# Reading the interface of a minibinder for an FrmR-family regulator

The starting design is a 92-residue minibinder that lays its third and fourth helices against a largely helical surface of its target, an FrmR-family DNA-binding transcriptional regulator from Clostridiaceae.

Target sequence: MEDTARKDLIKRLKTIRGHIQGVEKMIEENKECDAVMQQITAIKSSVEKVGWILIKDHAAECIVKNPSDREEVNRTIQKIAQFLK

Starting design: MSPRAEREAKQMIKELEDIRSKLEARGTDVTDVDKSLDRTKKALGADNLLGVMKFLVLVILSILDVFDSQDQEIKNLVKGVLKKLSKFVNKN

Here is the predicted structure of the unmutated complex.
């Protein structure tokens, strides 16, 4: 993984952490369930984005640069399938 | 590549284009999906079996990068193409 991509992922995770802390505060303040669930849904989407960036960066390194190994294509397919579950 | 492999690749491309059209109708930016589809079609036209395999994976990843994770229809369609791609890679 390139240094720029790694720094972007860490920044995204830090944002997610702050978002989760915001939800913790909402629950402490007894905010309405629908409002909390809307934030949980946004956090879920943000976490999933991190996962796809990780898989895409791995695929770019393994499949695009040296594609002679079909097993690597298969391994990438399995990672996608696993994450989609 | 064999005529059967070519037909199967074309079918997967068609299914991915259908997914792309659904994403566009939902207001999603499909620019990167279209670029990946074009690369796949070029690999197919060049009879580059391994290129087709890798670019089909990249099309799927470009879709997953932009789709709404709560969109169960798109998710299910992608799962279907992914199963076909897995079989395609294993038998070719």
């Amino acid at each position: 993984m390139e240094d720029t991509a790694r720094k972007d992922l860490i920044k995204r995770l830090k944002t997610i952490r702050g978002h989760i802390q915001g939800v913790e505060k909402m629950i402490e303040e007894n905010k309405e369930c629908d409002a909390v669930m809307q934030q949980i849904t946004a956090i879920k989407s943000s976490v999933e984005k991190v996962g796809w960036i990780l898989i895409k960066d791995h695929a770019a390194e393994c499949i695009v640069k040296n594609p002679s190994d079909r097993e690597e294509v298969n391994r990438t397919i399995q990672k996608i399938a696993q994450f989609l579950k | 590549m064999s005529p059967r492999a070519e037909r199967e690749a074309k079918q997967m491309i068609k299914e991915l284009e259908d997914i792309r059209s659904k994403l566009e109708a939902r207001g999603t930016d499909v620019t990167d999906v279209d670029k990946s589809l074009d690369r796949t079609k070029k690999a197919l036209g060049a009879d580059n079996l391994l290129g087709v395999m890798k670019f089909l994976v990249l099309v799927i990843l470009s879709i997953l990068d932009v789709f709404d994770s709560q969109d169960q229809e798109i998710k299910n369609l992608v799962k279907g193409v992914l199963k076909k791609l897995s079989k395609f890679v294993n038998k070719n």

Nonpolar binder side chains meet the target's Trp52, Ile77, Ile80 and Leu84, while polar ones reach its Ser45, Glu48, Lys49 and Lys56. All structures here are predicted, and every effect on binding is computed from them rather than measured.

Each mutant is made from the best design so far and compared with it. Residues belong to the binder unless marked as the target's.

## Gln70 to Asp

Q: Gln70, in a loop, only grazes target Thr41. What's the likely effect of changing it to Asp?

A: Likely no real change. Asp also just brushes target Thr41, so the new charge seems to find little to work with. Gln70 stays.

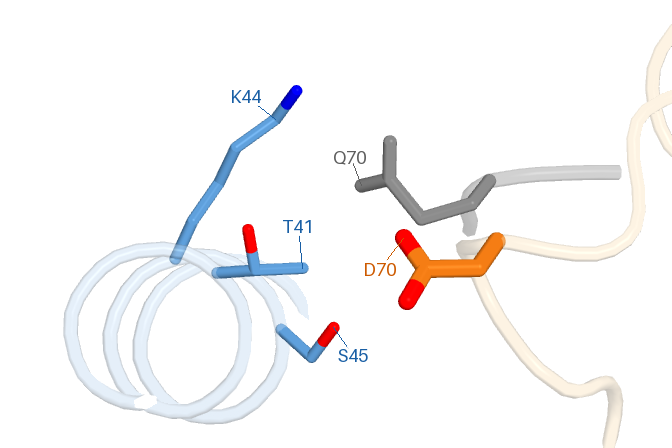
Gln70 to Asp near target Thr41, Lys44 and Ser45, with the old side chain gray, the new one orange and target residues blue. Here and below, any dashes link polar atoms that lie close in one sampled model; the text counts only contacts that most of the models share.

## Leu64 to Phe

Q: Leu64, in helix 3, rests against target Trp52 and Leu84. What does Phe here do to affinity?

A: It leaves predicted affinity about the same, and Leu64 stays. Phe keeps both contacts and adds target Ile80, which suggests room for a larger nonpolar group but little reward for one.

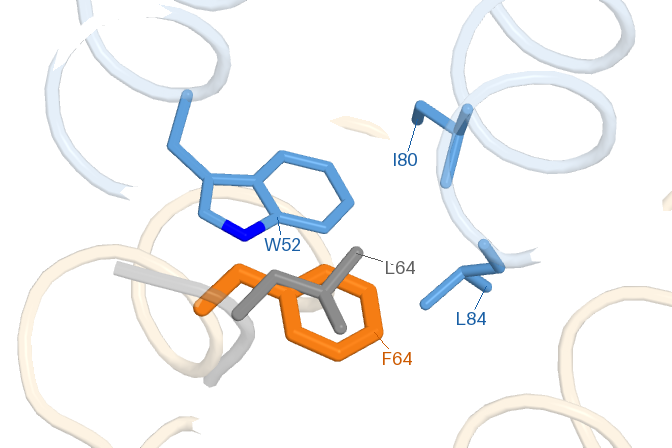
Leu64 to Phe beside target Trp52, Ile80 and Leu84.

## Ser86 to Tyr

Q: Ser86, in helix 4, scarcely reaches target Asn74, Ile77 and Gln78. Should Ser86 to Tyr be considered a gain-of-binding mutant?

A: No, it is predicted to be neutral and is not kept. Tyr leans on target Ile77, perhaps too near the rim of the interface to matter.

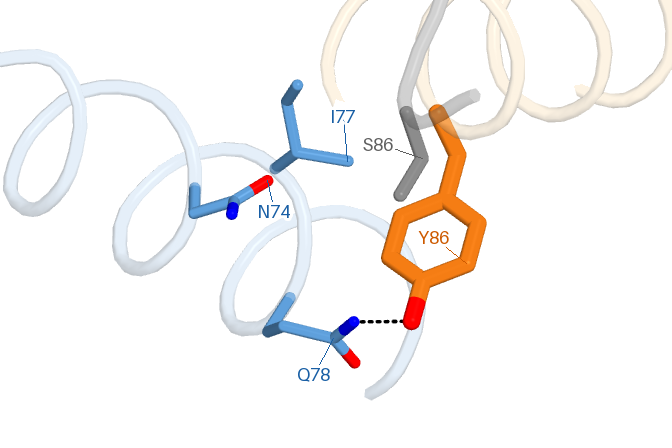
Ser86 to Tyr with target Asn74, Ile77 and Gln78.

## Leu82 to Phe

Q: Leu82, in helix 4, nestles among target Ile77, Ile80 and Ala81. Could Phe here cost the binder some of its grip?

A: Yes, the modelled grip loosens, so Leu82 stays. The ring cannot be placed reliably, leaving its contacts unknown. It may be too bulky for the site.

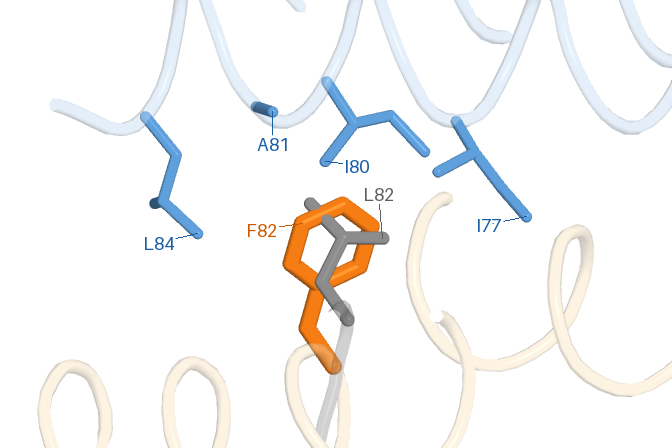
Leu82 to Phe among target Ile77, Ile80, Ala81 and Leu84.

## Leu61 to Ile

Q: Leu61, in helix 3, lies against target Ile80. What's the likely effect of swapping it for Ile?

A: Likely little difference, and Leu61 remains. Ile touches target Lys56, Ala59 and Ile80, while the binder's Ile60 loses its contact with target Ile80. These equally sized nonpolar side chains appear to serve about as well.

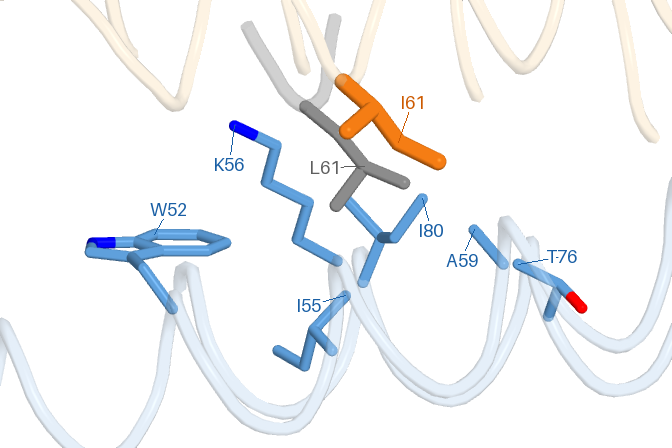
Leu61 to Ile near target Lys56, Ala59 and Ile80.

## Val66 to Ala

Q: Val66, in helix 3, has no lasting contact with the target. What does trimming it to Ala do to affinity?

A: It raises predicted affinity, and the edit is carried forward. Ala has no lasting contact either, but Asp32 gains a salt bridge to target Lys56 and Gln70 a hydrogen bond to target Ser45. The benefit is probably indirect, perhaps from the binder settling differently.

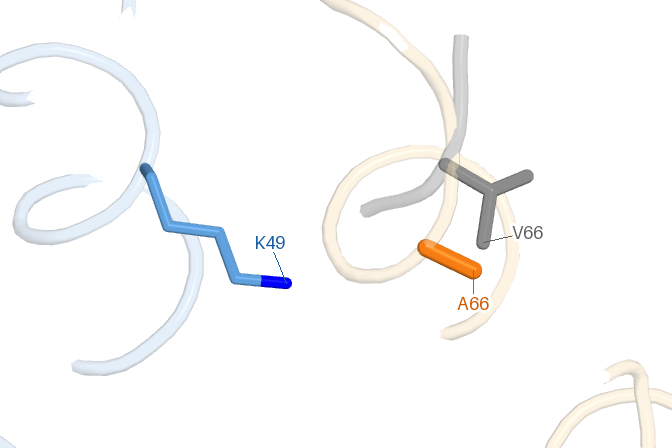
Val66 to Ala, shown with target Lys49.

## Lys54 to Ile

Q: Lys54, in helix 3, touches target Ile63 and hydrogen-bonds to its backbone. Does Lys54 to Ile count as a gain-of-binding mutant?

A: Yes, it is predicted to gain binding and becomes the best design so far. Ile gives up the hydrogen bond but meets both Ile63 and Pro67 of the target, a nonpolar patch that plausibly prefers an uncharged partner. Elsewhere, Lys75 gains a hydrogen bond to the backbone of target Leu84, and Gln70 loses its bond to target Ser45.

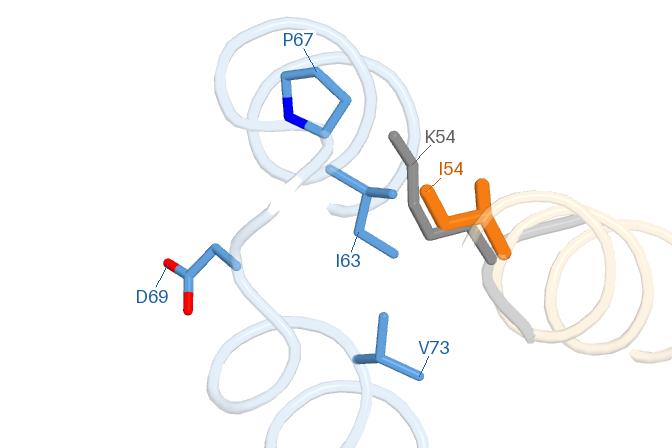
Lys54 to Ile beside target Ile63 and Pro67.

## Ser86 to Met

Q: Ser86 now makes only glancing contact with target Ile77. Could Met here weaken the binder's hold?

A: Yes, the predicted hold weakens, and the edit is dropped. Met settles on target Ile77, but Val89 loses contact with target Val73 and Lys75 its bond to the backbone of target Leu84. Tyr reaches the same isoleucine harmlessly in the starting design, so that contact alone does not explain the loss.

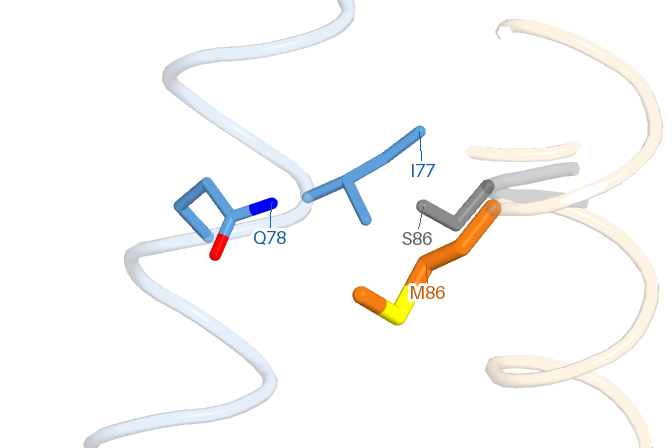
Ser86 to Met near target Ile77 and Gln78.

## Leu50 to Lys

Q: Leu50, in helix 3, sits against target Pro67, Ser68 and Arg70. What's the likely effect of replacing it with Lys?

A: Likely a large loss in binding, so Leu50 stays. Lys still touches target Ser68 and hydrogen-bonds to its backbone, but the other two contacts go. Lost packing, and a positive charge near target Arg70, probably outweigh the new bond.

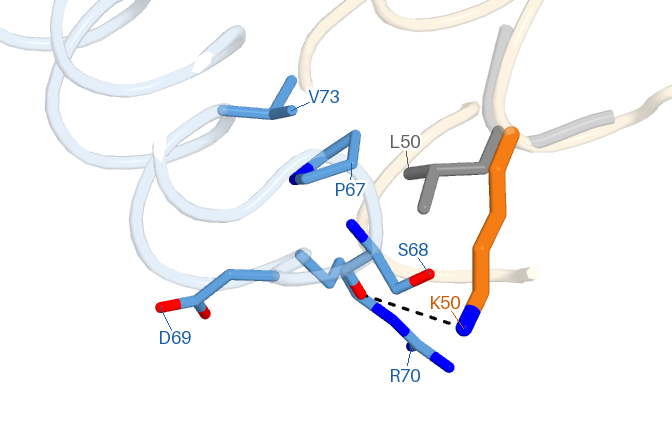
Leu50 to Lys with target Pro67, Ser68 and Arg70.

## Val57 to Tyr

Q: Val57, in helix 3, tucks against target Thr76 and Ile77. What does Tyr here do to affinity?

A: It sharply reduces predicted affinity and is not kept. No dependable placement emerges for Tyr. A space suited to valine is probably too tight for the ring.

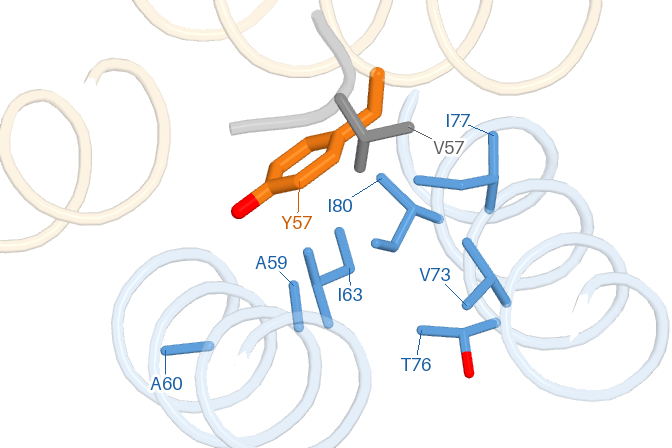
Val57 to Tyr among target Ile63, Val73, Thr76 and Ile77.

## Leu64 to Thr

Q: Leu64 still spans target Trp52 and Leu84. Should Leu64 to Thr be considered a gain-of-binding mutant?

A: No, its computed binding falls steeply, and Leu64 remains. Thr reaches only target Trp52, and Leu61 loses contact with target Ile55. Since Phe is tolerated, the position seems to need nonpolar bulk that small, polar Thr lacks.

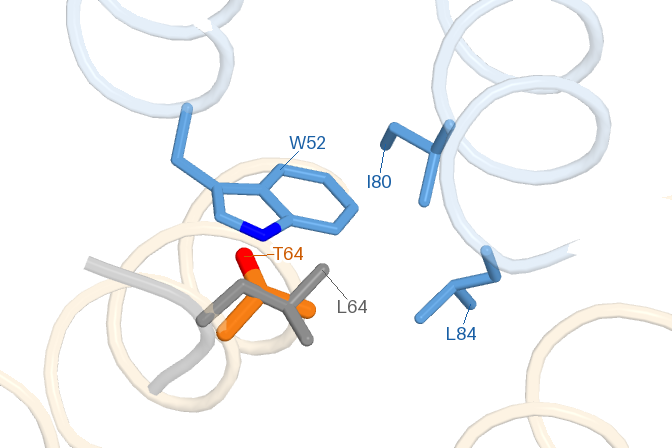
Leu64 to Thr beside target Trp52, Ile80 and Leu84.

## Asp65 to Tyr

Q: Asp65, in helix 3, forms salt bridges with target Lys49 and Lys56, and its backbone hydrogen-bonds to the former. Could Tyr here cost some grip?

A: No, the modelled grip stays much as before, and Asp65 is retained. Tyr keeps the backbone bond, lies against target Lys49 and Ile53, and hydrogen-bonds to target Arg12. Contacts also shift elsewhere, and the gains seem roughly to offset the losses.

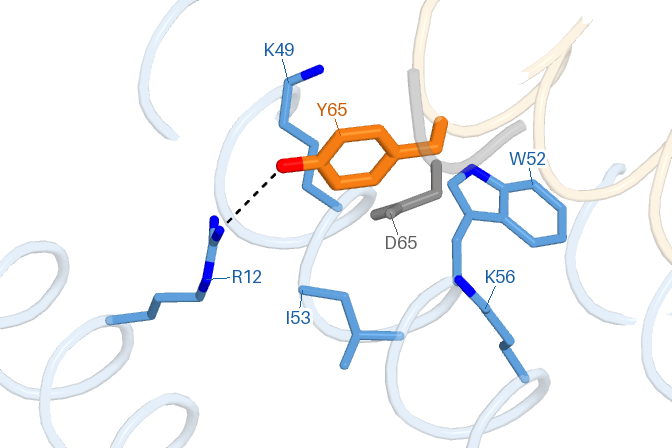
Asp65 to Tyr with target Arg12, Lys49, Ile53 and Lys56.

## Leu61 to Asp

Q: Leu61 now contacts target Ile55, Lys56 and Ile80. What's the likely effect of changing it to Asp?

A: Likely a severe loss in binding, so the edit is discarded. Where Asp would sit is uncertain. Burying a charge is generally costly, which may explain why this site accepts Leu and Ile but not Asp.

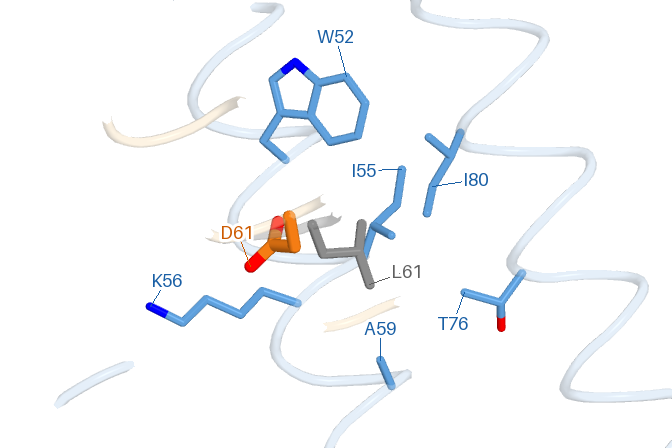
Leu61 to Asp near target Ile55, Lys56 and Ile80.

## Asp65 to Val

Q: Asp65 still pairs with target Lys49 and Lys56. What does Val in its place do to affinity?

A: It raises computed affinity and is carried forward. Val fits against target Trp52, Ile53 and Lys56. Ser62 gains a hydrogen bond to that lysine, while Leu64 loses touch with target Leu84. Compact nonpolar packing appears to suit this spot better than either salt bridges or a large ring.

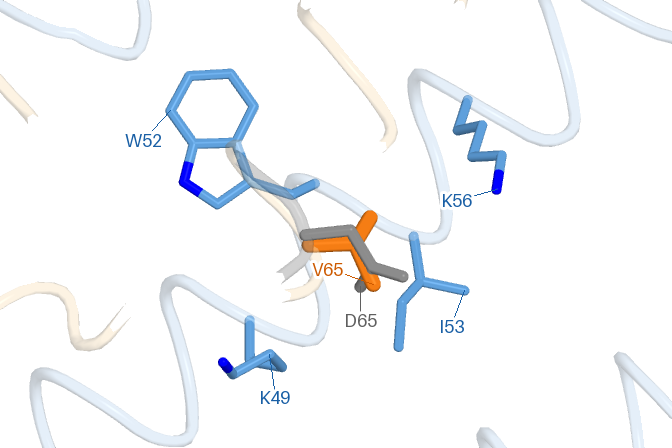
Asp65 to Val among target Lys49, Trp52, Ile53 and Lys56.

## Val65 to Lys

Q: Val65 now rests on target Trp52, Ile53 and Lys56. Is Val65 to Lys a gain-of-binding mutant?

A: No, it is predicted to bind far more weakly, and Val65 stays. Lys keeps only the packing against target Ile53 and brings its positive charge close to target Lys56. Repulsion and lost packing probably both contribute.

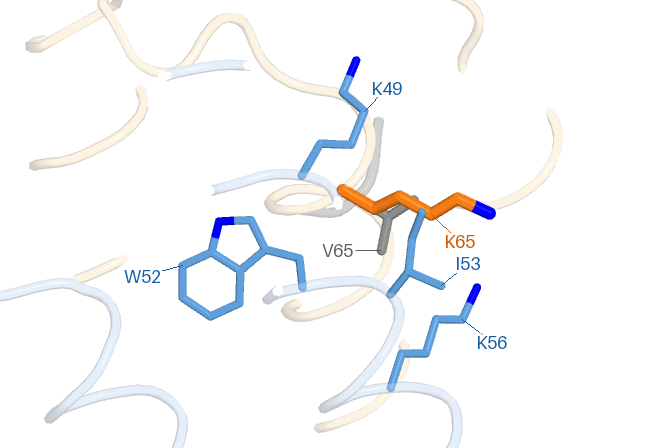
Val65 to Lys with target Lys49, Trp52, Ile53 and Lys56.

## Ser69 to Pro

Q: Ser69, in a loop, hydrogen-bonds to target Ser45 and Glu48. Could Pro here loosen the binder's grip?

A: No, the expected grip is about the same, and the best design so far is unchanged. Pro lies against target Ser45, Glu48 and Lys49, and Lys75 gains a salt bridge to that glutamate. These may compensate for the missing hydrogen bonds.

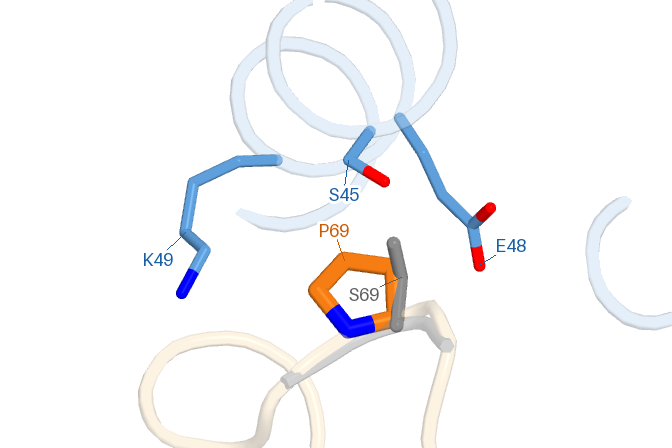
Ser69 to Pro beside target Ser45, Glu48 and Lys49.

## Leu58 to Met, Phe67 to Ala, Ser69 to Pro and Asn90 to Glu

Q: Leu58, in helix 3, touches target Ile63. In the loop, Phe67 skims target Lys49 and Trp52, and Ser69 bonds to target Ser45 and Glu48. Asn90, in helix 4, grazes target Arg70 and Asn74. What's the likely effect of changing the four together to Met, Ala, Pro and Glu, respectively?

A: Likely a gain in binding, and all four edits are kept. Met58 reaches target Lys56, Ala60 and Ile63, and the backbone of Ala67 hydrogen-bonds to target Lys49. Pro69 and Lys75 repeat their contacts from the previous mutant, while Glu90 has no steady partner. Some contacts go, including the bond from Ser62 to target Lys56. Pro69 alone is neutral and the other edits are not tested singly, so no one edit earns the credit.

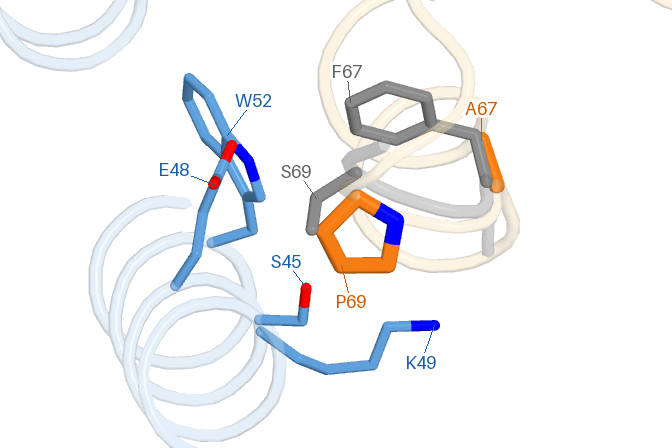
Ser69 to Pro and Phe67 to Ala near target Ser45, Glu48, Lys49 and Trp52.

## Val89 to Glu

Q: Val89, in helix 4, touches target Val73, and its backbone hydrogen-bonds to target Arg70. What does Glu here do to affinity?

A: It leaves predicted affinity about level, so Val89 stays. Glu keeps the backbone bond, adds a salt bridge to target Arg70 and a hydrogen bond to target Asn74, and shifts its packing to target Ile77. The cost of shedding water from the charge may cancel these gains.

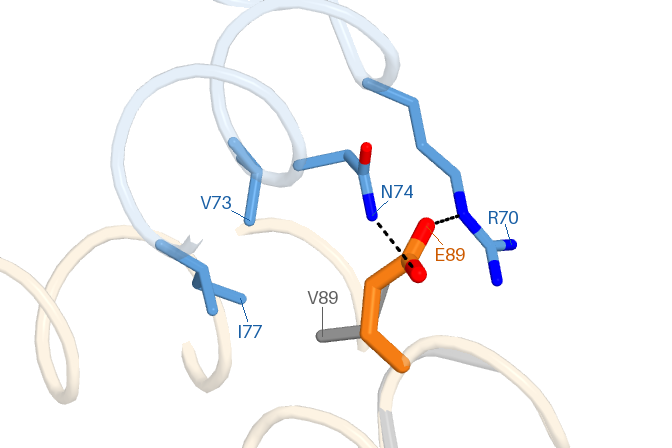
Val89 to Glu with target Arg70, Val73, Asn74 and Ile77.

## Gln70 to Arg

Q: Gln70 again hydrogen-bonds to target Ser45. Should Gln70 to Arg be considered a gain-of-binding mutant?

A: No, modelled binding hardly changes, and Gln70 stays. Arg merely brushes target Ser45, suggesting that the hydrogen bond contributes little.

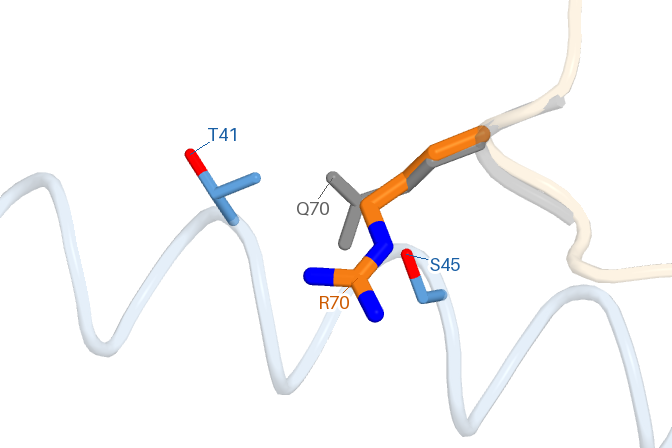
Gln70 to Arg near target Thr41 and Ser45.

## The final design

The best design overall combines Lys54 to Ile, Leu58 to Met, Asp65 to Val, Val66 to Ala, Phe67 to Ala, Ser69 to Pro and Asn90 to Glu. It is predicted to bind far better than the starting design, with a confidently modelled interface.

Final sequence: MSPRAEREAKQMIKELEDIRSKLEARGTDVTDVDKSLDRTKKALGADNLLGVMIFLVMVILSILVAADPQDQEIKNLVKGVLKKLSKFVEKN

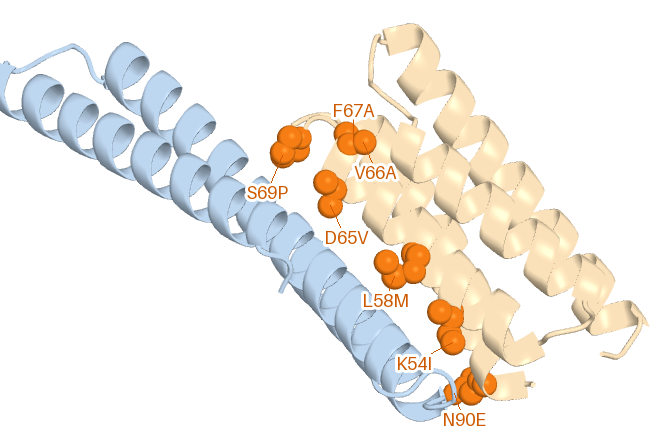
The whole final complex, with the target pale blue, the binder pale orange and side chains that differ from the start as orange spheres.

## What this target wants from a binder

The predictions favor a nonpolar face along helix 3. Leu50 meets target Ser68 and Arg70, Ile54 covers target Ile63, and compact Val57 fits target Thr76 and Ile77. Position 61 takes Leu or Ile against target Ile80, position 64 takes Leu or Phe against target Trp52, and Val does best of the residues tried at 65. On helix 4, Leu is preferred to Phe at 82, against target Ile77, Ile80 and Ala81.

They also favor small Ala at 66 and, as a set, Met58, Ala67, Pro69 and Glu90. The charges tried at 70 and 89 bring no predicted gain, even with an added salt bridge at 89.

The predictions argue against aromatic rings at 57 and 82, Lys at 50 and 65, Asp at 61, Thr at 64 and Met at 86. Overall, they reward well-sized nonpolar side chains more than extra polar bonds.